Researcher: The target is a Uma2 family endonuclease from an Anaerolineae bacterium: MVSQTNPIQAVRTAEEFDAFLAQFHTGDEIYEFIGGEIVEVPSNPYASEVGGTIFFFFKLFVREHAIAGHVTPADGGYWVSGERYAPDVAYISQERLPEPITKGYCPNPPNLAVEVVSDETSSEELNRLRWKITNYLAAETVAWVVFPVSQRVEVYVPGQPVQLLGIDDTLDGGTILPGFQLPVREIFK

The starting design is a 66-residue minibinder: SKEETLKKGLEAKKENPDAKMYINEFADGALNVLLIVPLKNPRPGQPDTLIMVYNPDGELKVKTVR

Computed backbone of the complex, before any changes:
Amino acid sequence: MVSQTNPIQAVRTAEEFDAFLAQFHTGDEIYEFIGGEIVEVPSNPYASEVGGTIFFFFKLFVREHAIAGHVTPADGGYWVSGERYAPDVAYISQERLPEPITKGYCPNPPNLAVEVVSDETSSEELNRLRWKITNYLAAETVAWVVFPVSQRVEVYVPGQPVQLLGIDDTLDGGTILPGFQLPVREIFK
Amino acid sequence: SKEETLKKGLEAKKENPDAKMYINEFADGALNVLLIVPLKNPRPGQPDTLIMVYNPDGELKVKTVR
Repeated sequence: MVSQTNPIQAVRTAEEFDAFLAQFHTGDEIYEFIGGEIVEVPSNPYASEVGGTIFFFFKLFVREHAIAGHVTPADGGYWVSGERYAPDVAYISQERLPEPITKGYCPNPPNLAVEVVSDETSSEELNRLRWKITNYLAAETVAWVVFPVSQRVEVYVPGQPVQLLGIDDTLDGGTILPGFQLPVREIFK
Repeated sequence: SKEETLKKGLEAKKENPDAKMYINEFADGALNVLLIVPLKNPRPGQPDTLIMVYNPDGELKVKTVR
């Protein structure tokens, strides 16, 4: 008998990725399906902390304002423009997710996704991220791209030019989370 | 080039008047053109949308989604 030594290499479609997760998900690894390939999501402690801080402020806001949507941390997965992503933080409205998803990835895109960059010098990570941003925007998802080392945020809104925010600026929930504001400085404390 | 990418995107929009078109600009000044094209008469359970992306070098990538 010849067993497959790396079932990840057999995945060629999003449906095969979904089957891979259902059968072969054995550990704590977080996987995405990007550009026709399965990719393990990298992590580091500071990027993880930054993501956790953003999650905290989103969750606090939605709880304090009795907002019916959902906020997910890094292991919450979503279908995005035919691909499968696990953003570090996401908000999805009750309209897009009227019932909880308890198995697999959420079949609707989030309204807002936050991607925390783990290696700002990696051209591979940055090129992959540009493709993800394009697919987020195609799904009518706002994307925040957070750079922990350089302490800045890029905000991508469908149909608008990129917004470049530094340490003295404030992130705004816009029409997705009206009244939500998060000073960029608070992300990196 | 930006000019080539924009020209190709506008030509594709002309051929697909019902498409949504986005011009996406990234932090380094590169841009792509995204078209979201509804497919005619989609069958149940089959793709109903064509996504077209003209990359910064003018290269086209396409896919269908449900």

Where does it sit?

Modeller: Its strands lie against a target helix carrying Arg130, Trp131, Ile133, Thr134, Leu137 and Ala138. Around this are the target's Ser81 loop, Glu140 and a stretch from Glu154 to Leu164. All structures and binding effects here are computed rather than measured, so they may be mistaken. Each round is compared with the incumbent, the best design so far.

Researcher: What does Y22D do, in the binder's first strand?

Modeller: Predicted binding is weaker. Tyr22 hydrogen-bonds to target Glu140 and rests against Pro158 and Gly159, whereas aspartate keeps no lasting contact. Its negative charge may also be unwelcome near Glu140.

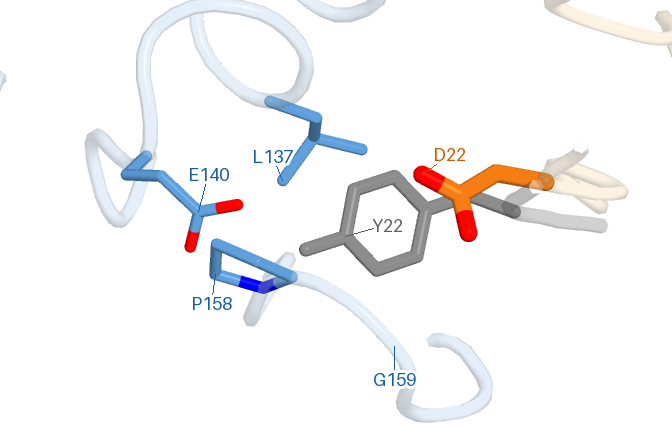
Y22D beside target Leu137, Glu140, Pro158 and Gly159, with the old side chain gray, the new one orange and target residues blue. The close-ups each come from a single predicted structure, whose polar contacts are dashed; the text counts only contacts that most of the models share.

Researcher: And Y22A?

Modeller: Predicted binding is about unchanged, and the starting design stays. Alanine gives up the same contacts, and binder Ile51 leaves target Ser81. The ring therefore seems dispensable here, which points to charge as aspartate's problem.

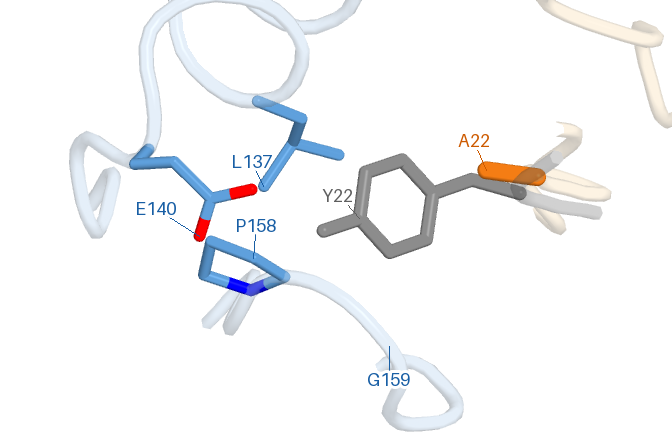
Y22A with target Leu137, Glu140, Pro158 and Gly159.

Researcher: What about N24S+A27I+K63L?

Modeller: That design is much less likely to bind, by the model. Ile27 adds target Val162 and Leu164 to alanine's contact with Glu154, but Ser24 shifts from Leu137 to Thr134. Leucine cannot make Lys63's hydrogen bonds to target Asn135 and the Ser81 backbone, and lies by Gly35 and Glu83 instead. Binder Lys20 also loses its salt bridge to Glu140. No single substitution can be blamed.

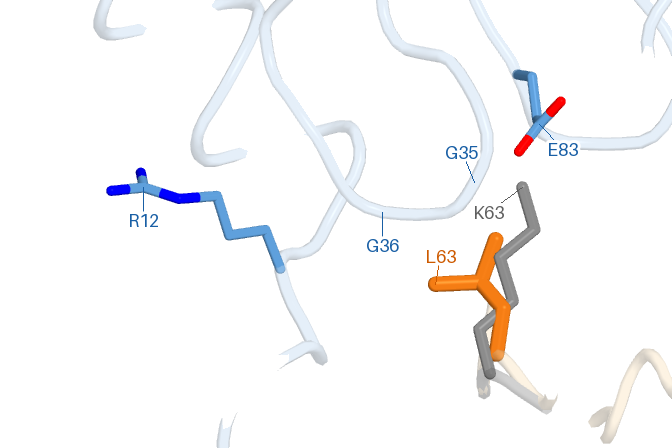
K63L near target Arg12, Gly35, Gly36 and Glu83, with the old binder overlaid on the new pose.

Researcher: How does F26D+L34Q+I36Y fare?

Modeller: Predicted binding is far weaker, and the binder cannot be placed reliably. In the incumbent, Phe26 nestles against target Arg130, Ile133 and Tyr156, while Leu34 and Ile36 cover Ala138. Putting charge and polar groups into that greasy face plausibly spoils it.

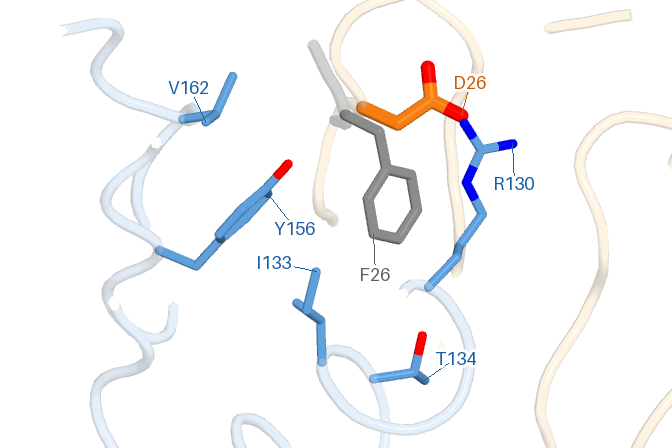
F26D overlaid on the earlier pose, with target Arg130, Ile133, Thr134, Tyr156 and Val162.

Researcher: And E15Q, in the binder's helix?

Modeller: It makes no real difference to predicted binding and is not kept. Neither side chain holds on to the target, so removing this charge seems unimportant, though binder Tyr22 now also leans on Glu140.

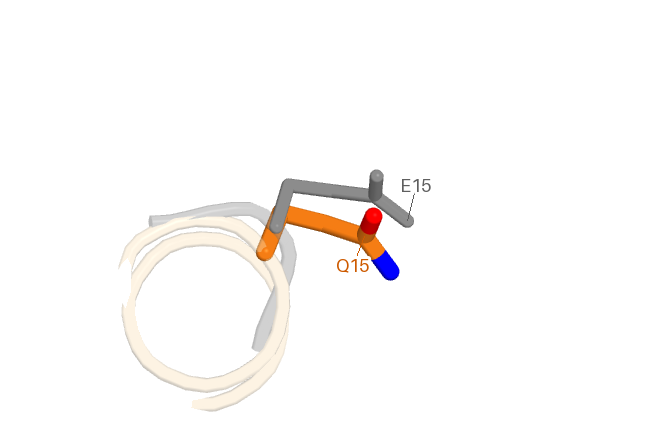
E15Q, with no target residue near enough to draw.

Researcher: What comes of N32M+L50K+P56E?

Modeller: Binding is predicted to be much weaker. Met32 trades asparagine's hydrogen bond with target Thr134 for contact with Arg130 and Trp131. Glu56 forms a salt bridge to Arg130, which proline only grazed, and position 50 stays off the target. Meanwhile binder Lys20 and Tyr22 lose their bonds to Glu140, so a new charge pair comes at the expense of an old one.

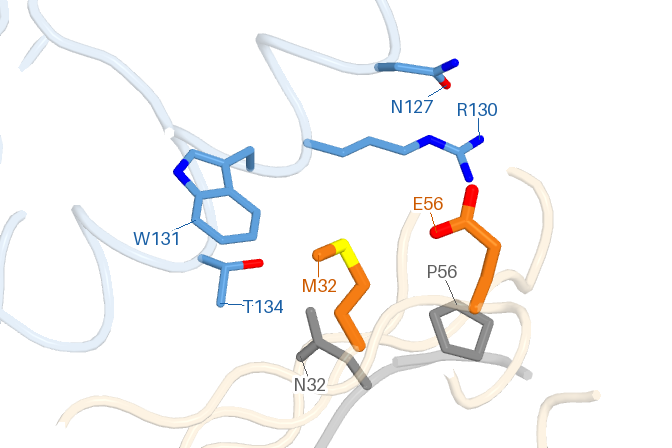
N32M+P56E with target Asn127, Arg130, Trp131 and Thr134.

Researcher: What about F26L+L34W+R66N?

Modeller: The model finds it far less likely to bind and settles on no dependable arrangement. Leucine may underfill Phe26's place by target Ile133, and tryptophan may be too bulky where Leu34 meets Ala138. Binder Arg66 has no stable contact to lose at this stage.

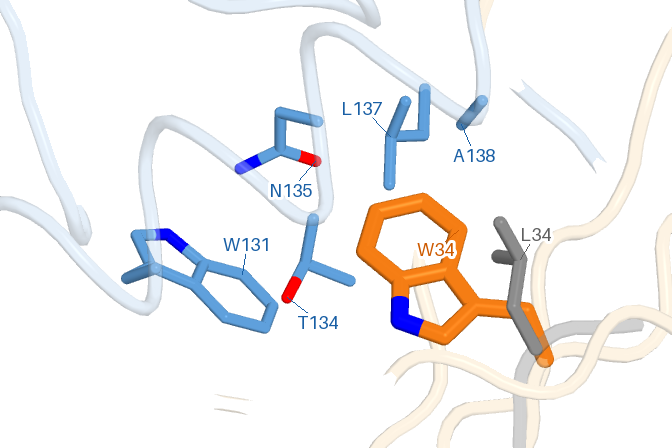
L34W overlaid on the earlier pose, with target Trp131, Thr134, Asn135, Leu137 and Ala138.

Researcher: And A30G+N32D+P56L?

Modeller: Predicted binding weakens. Asp32 keeps asparagine's hydrogen bond to target Thr134, Gly30 skims Arg130 as alanine did, and Leu56 loses only proline's faint touch there. The contacts do not explain the drop; adding glycine and removing proline might loosen the binder's backbone.

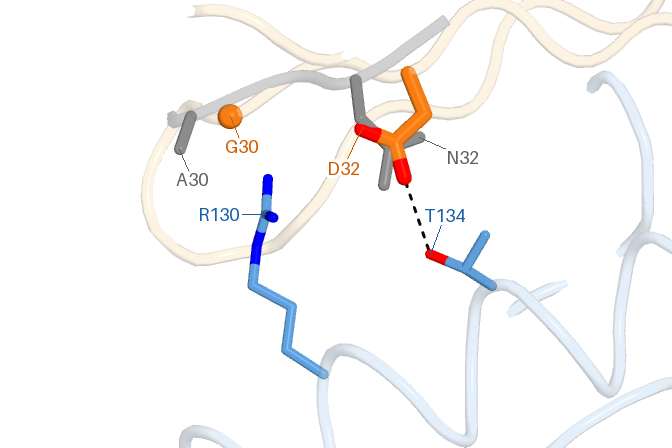
N32D+A30G with target Arg130 and Thr134.

Researcher: How about D28I+I36T+V53H?

Modeller: It is much less likely to bind, by the model, and its placement is uncertain. Isoleucine cannot replace Asp28's salt bridge to target Arg130. Threonine and histidine also bring polarity where Ile36 meets Ala138 and Val53 meets Trp131 and Thr134. Any of these could matter.

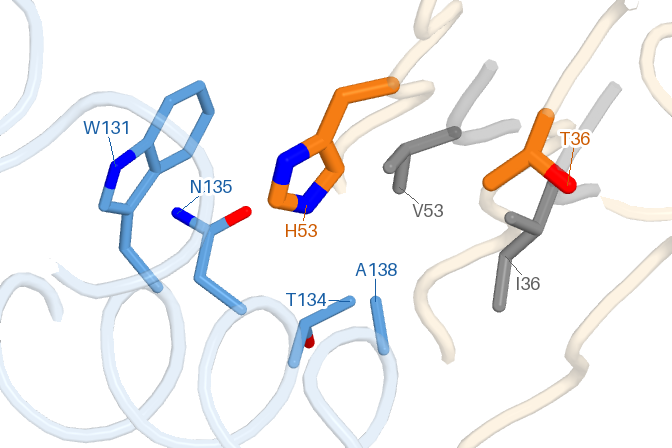
V53H+I36T with target Trp131, Thr134, Asn135 and Ala138.

Researcher: What does N55E do, in the third strand?

Modeller: Predicted binding is stronger, and this becomes the incumbent. Asn55 has no lasting target contact, while glutamate just brushes Trp131, and binder Tyr22 settles against Glu140. Such small changes hardly explain the gain. Extra negative charge may suit the neighbourhood of target Arg130, though no new salt bridge appears.

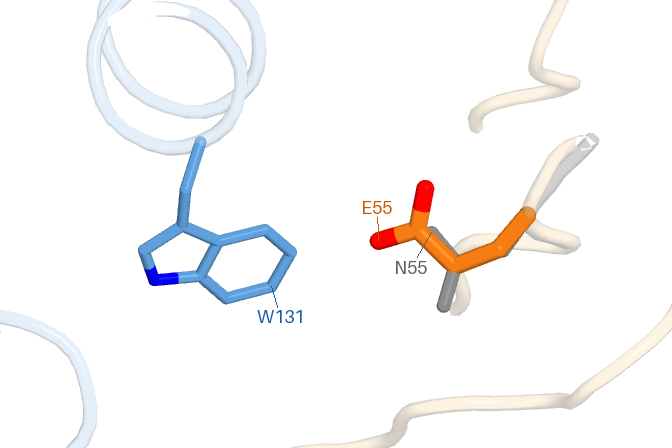
N55E beside target Trp131.

Researcher: On that background, what about K20D+E25Q+L34P?

Modeller: Predicted binding becomes far weaker. Asp20 loses lysine's salt bridge and presents a like charge to target Glu140. Pro34 gives up leucine's hold on Leu137 and Ala138, scarcely reaching Thr134, and proline tends to disrupt strands. Gln25 moves from the fringe of Tyr156 and Val162 onto Pro161, and binder Arg66 pairs with target Glu15, but these do not compensate.

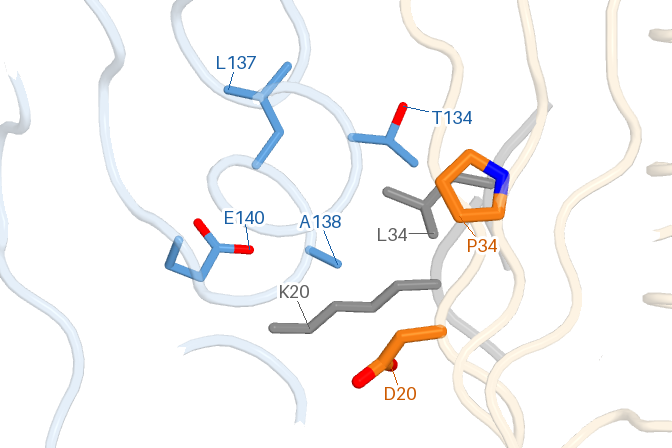
L34P+K20D with target Thr134, Leu137, Ala138 and Glu140.

Researcher: And F26D+A27S+N32M?

Modeller: By the model, this is far less likely to bind, with no trustworthy pose. Ala27 by target Glu154 and Asn32 at Thr134 both change, but my suspicion falls on aspartate again replacing Phe26 beside hydrophobic Ile133. That remains an inference.

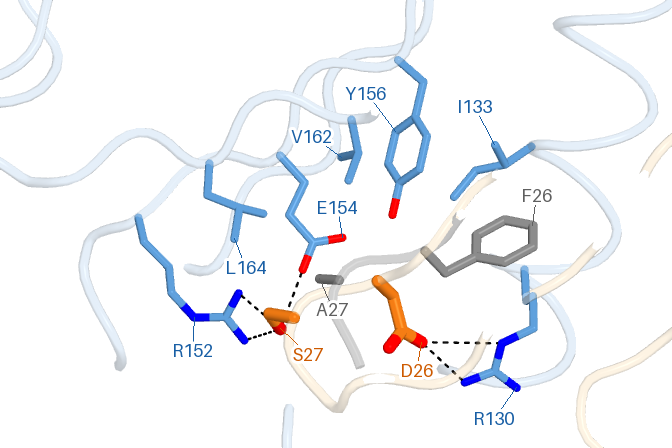
F26D+A27S with target Arg130, Ile133, Arg152, Glu154, Tyr156, Val162 and Leu164.

Researcher: What happens with A27I+N32M+P47S?

Modeller: It is more likely to bind, by the model, and takes over as incumbent, retaining Glu55. Ile27 keeps target Glu154, reaches Val162 and makes a backbone hydrogen bond to Tyr156. Met32 exchanges the Thr134 hydrogen bond for packing against Thr134 and Leu137, while position 47 stays clear. Binder Asn24 now bonds to the backbone of target Val157 and Gly159, although Phe26 leaves Tyr156, Leu34 leaves Ala138 and Val53 leaves Trp131. The larger nonpolar side chains may seat the binder better, but both also appear in losing combinations, so the credit belongs to the set.

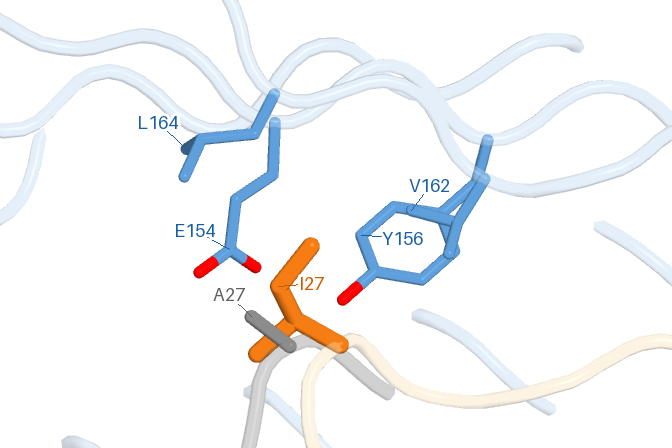
A27I with target Glu154, Tyr156, Val162 and Leu164.

Researcher: What does A30D do, in the second strand?

Modeller: Predicted binding is weaker. Aspartate turns alanine's glancing contact with target Arg130 into a salt bridge, yet binder Lys20 and Tyr22 lose their bonds to Glu140. As with Glu56, a new pairing at Arg130 may pull the binder away from its other anchor.

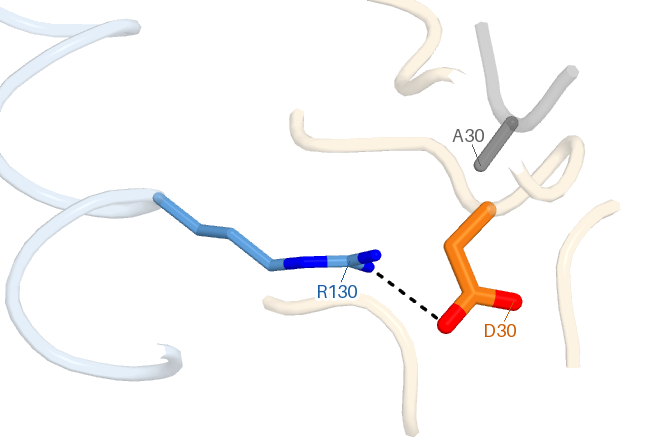
A30D beside target Arg130.

Researcher: And Y22H+I27A+L50Q?

Modeller: The model rates it less likely to bind. His22 lies against target Ala138, abandoning Glu140, Pro158 and Gly159. Ala27 keeps Glu154 but loses Val162 and the Tyr156 bond, and Asn24's bonds to Val157 and Gly159 go too. Position 50 remains off the target. This fits a useful role for Ile27 without isolating it.

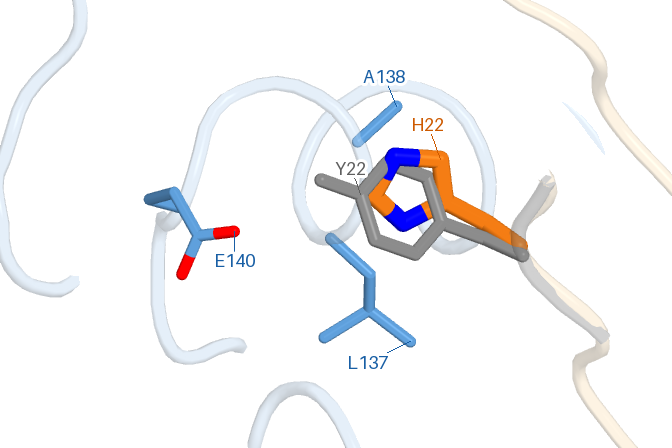
Y22H near target Leu137, Ala138 and Glu140, with the old binder overlaid on the new pose.

Researcher: What about R66Y, at the binder's C-terminus?

Modeller: Predicted binding is much weaker. In this incumbent, Arg66 lies against target Trp79, whereas tyrosine only grazes target Glu15. Binder Lys20 and Tyr22 again let go of Glu140. Arginine's long, charged side chain suits an aromatic face and may help hold the whole binder in position.

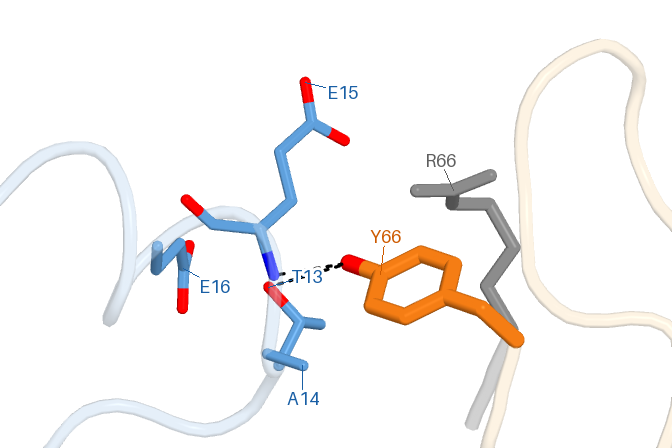
R66Y near target Thr13, Ala14, Glu15 and Glu16, with the old binder overlaid on the new pose.

Researcher: And E25K?

Modeller: That variant is far less likely to bind, by the model. Both side chains merely brush target Tyr156 and Val162, so local contacts offer no explanation. Binder Lys20 loses Glu140 and Tyr22 slips off Pro158, suggesting that the charge reversal acts indirectly.

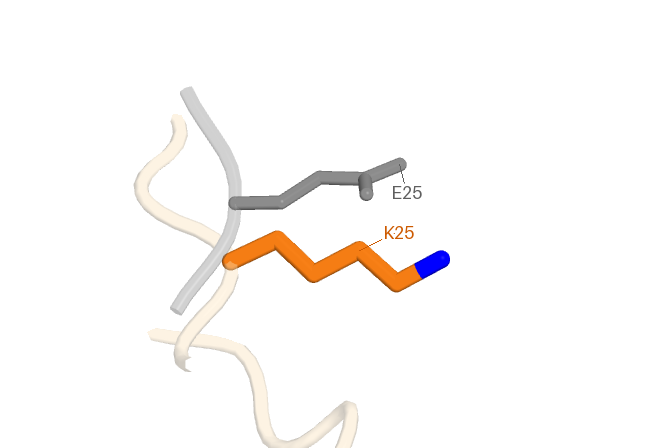
E25K, with no target residue close enough to show.

Researcher: How does E25D+F26Y+I51A come out?

Modeller: Predicted binding is far weaker, and no reliable pose emerges. Asp25 keeps the charge on a shorter side chain, Tyr26 adds a hydroxyl where phenylalanine meets target Arg130 and Ile133, and Ala51 probably leaves a gap where isoleucine meets Ser81 and Ala138. Their effects cannot be separated.

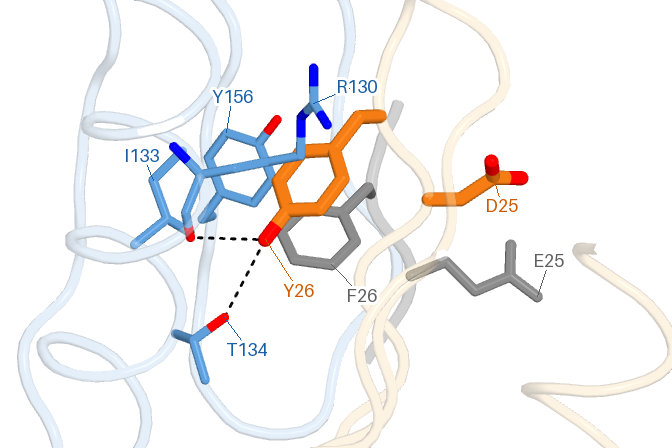
F26Y+E25D with target Arg130, Ile133, Thr134 and Tyr156.

Researcher: Which design is best overall?

Modeller: The one carrying A27I+N32M+P47S+N55E, which has a confidently modelled interface and stronger predicted binding than the start: SKEETLKKGLEAKKENPDAKMYINEFIDGALMVLLIVPLKNPRPGQSDTLIMVYEPDGELKVKTVR

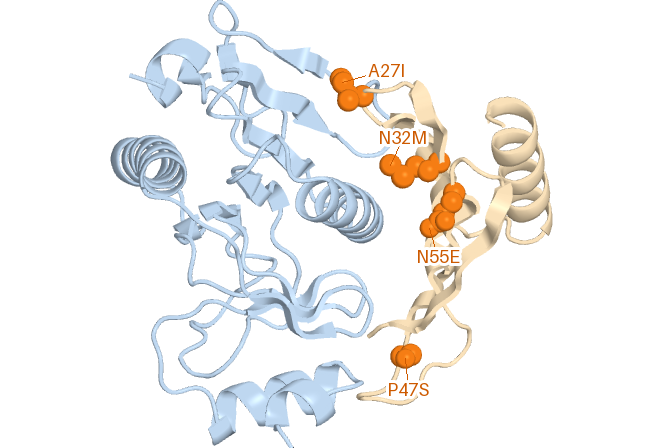
The final complex, with the target pale blue, the binder pale orange and side chains that differ from the start as orange spheres.

Researcher: So what does this target want from a binder?

Modeller: The predictions favor a nonpolar face over the target helix: binder Phe26 against Ile133, Met32 and Leu34 at Leu137, Ile51 at Ala138 and Val53 at Thr134. Every variant replacing Phe26 or Leu34 fares much worse, though always alongside other substitutions. Beside that face, the favored design has Ile27 reaching target Val162 and Asn24 bonding to the backbone around Gly159.

At the edges, they favor binder Lys20 paired with target Glu140, Asp28 with Arg130, Lys63 bonded to the Ser81 backbone and Arg66 against Trp79. Glutamate is preferred to lysine at binder position 25 and to asparagine at 55, despite little direct contact. They argue against acids facing Glu140, polar or oversized residues in the nonpolar face, and extra salt bridges to Arg130 that cost the hold on Glu140.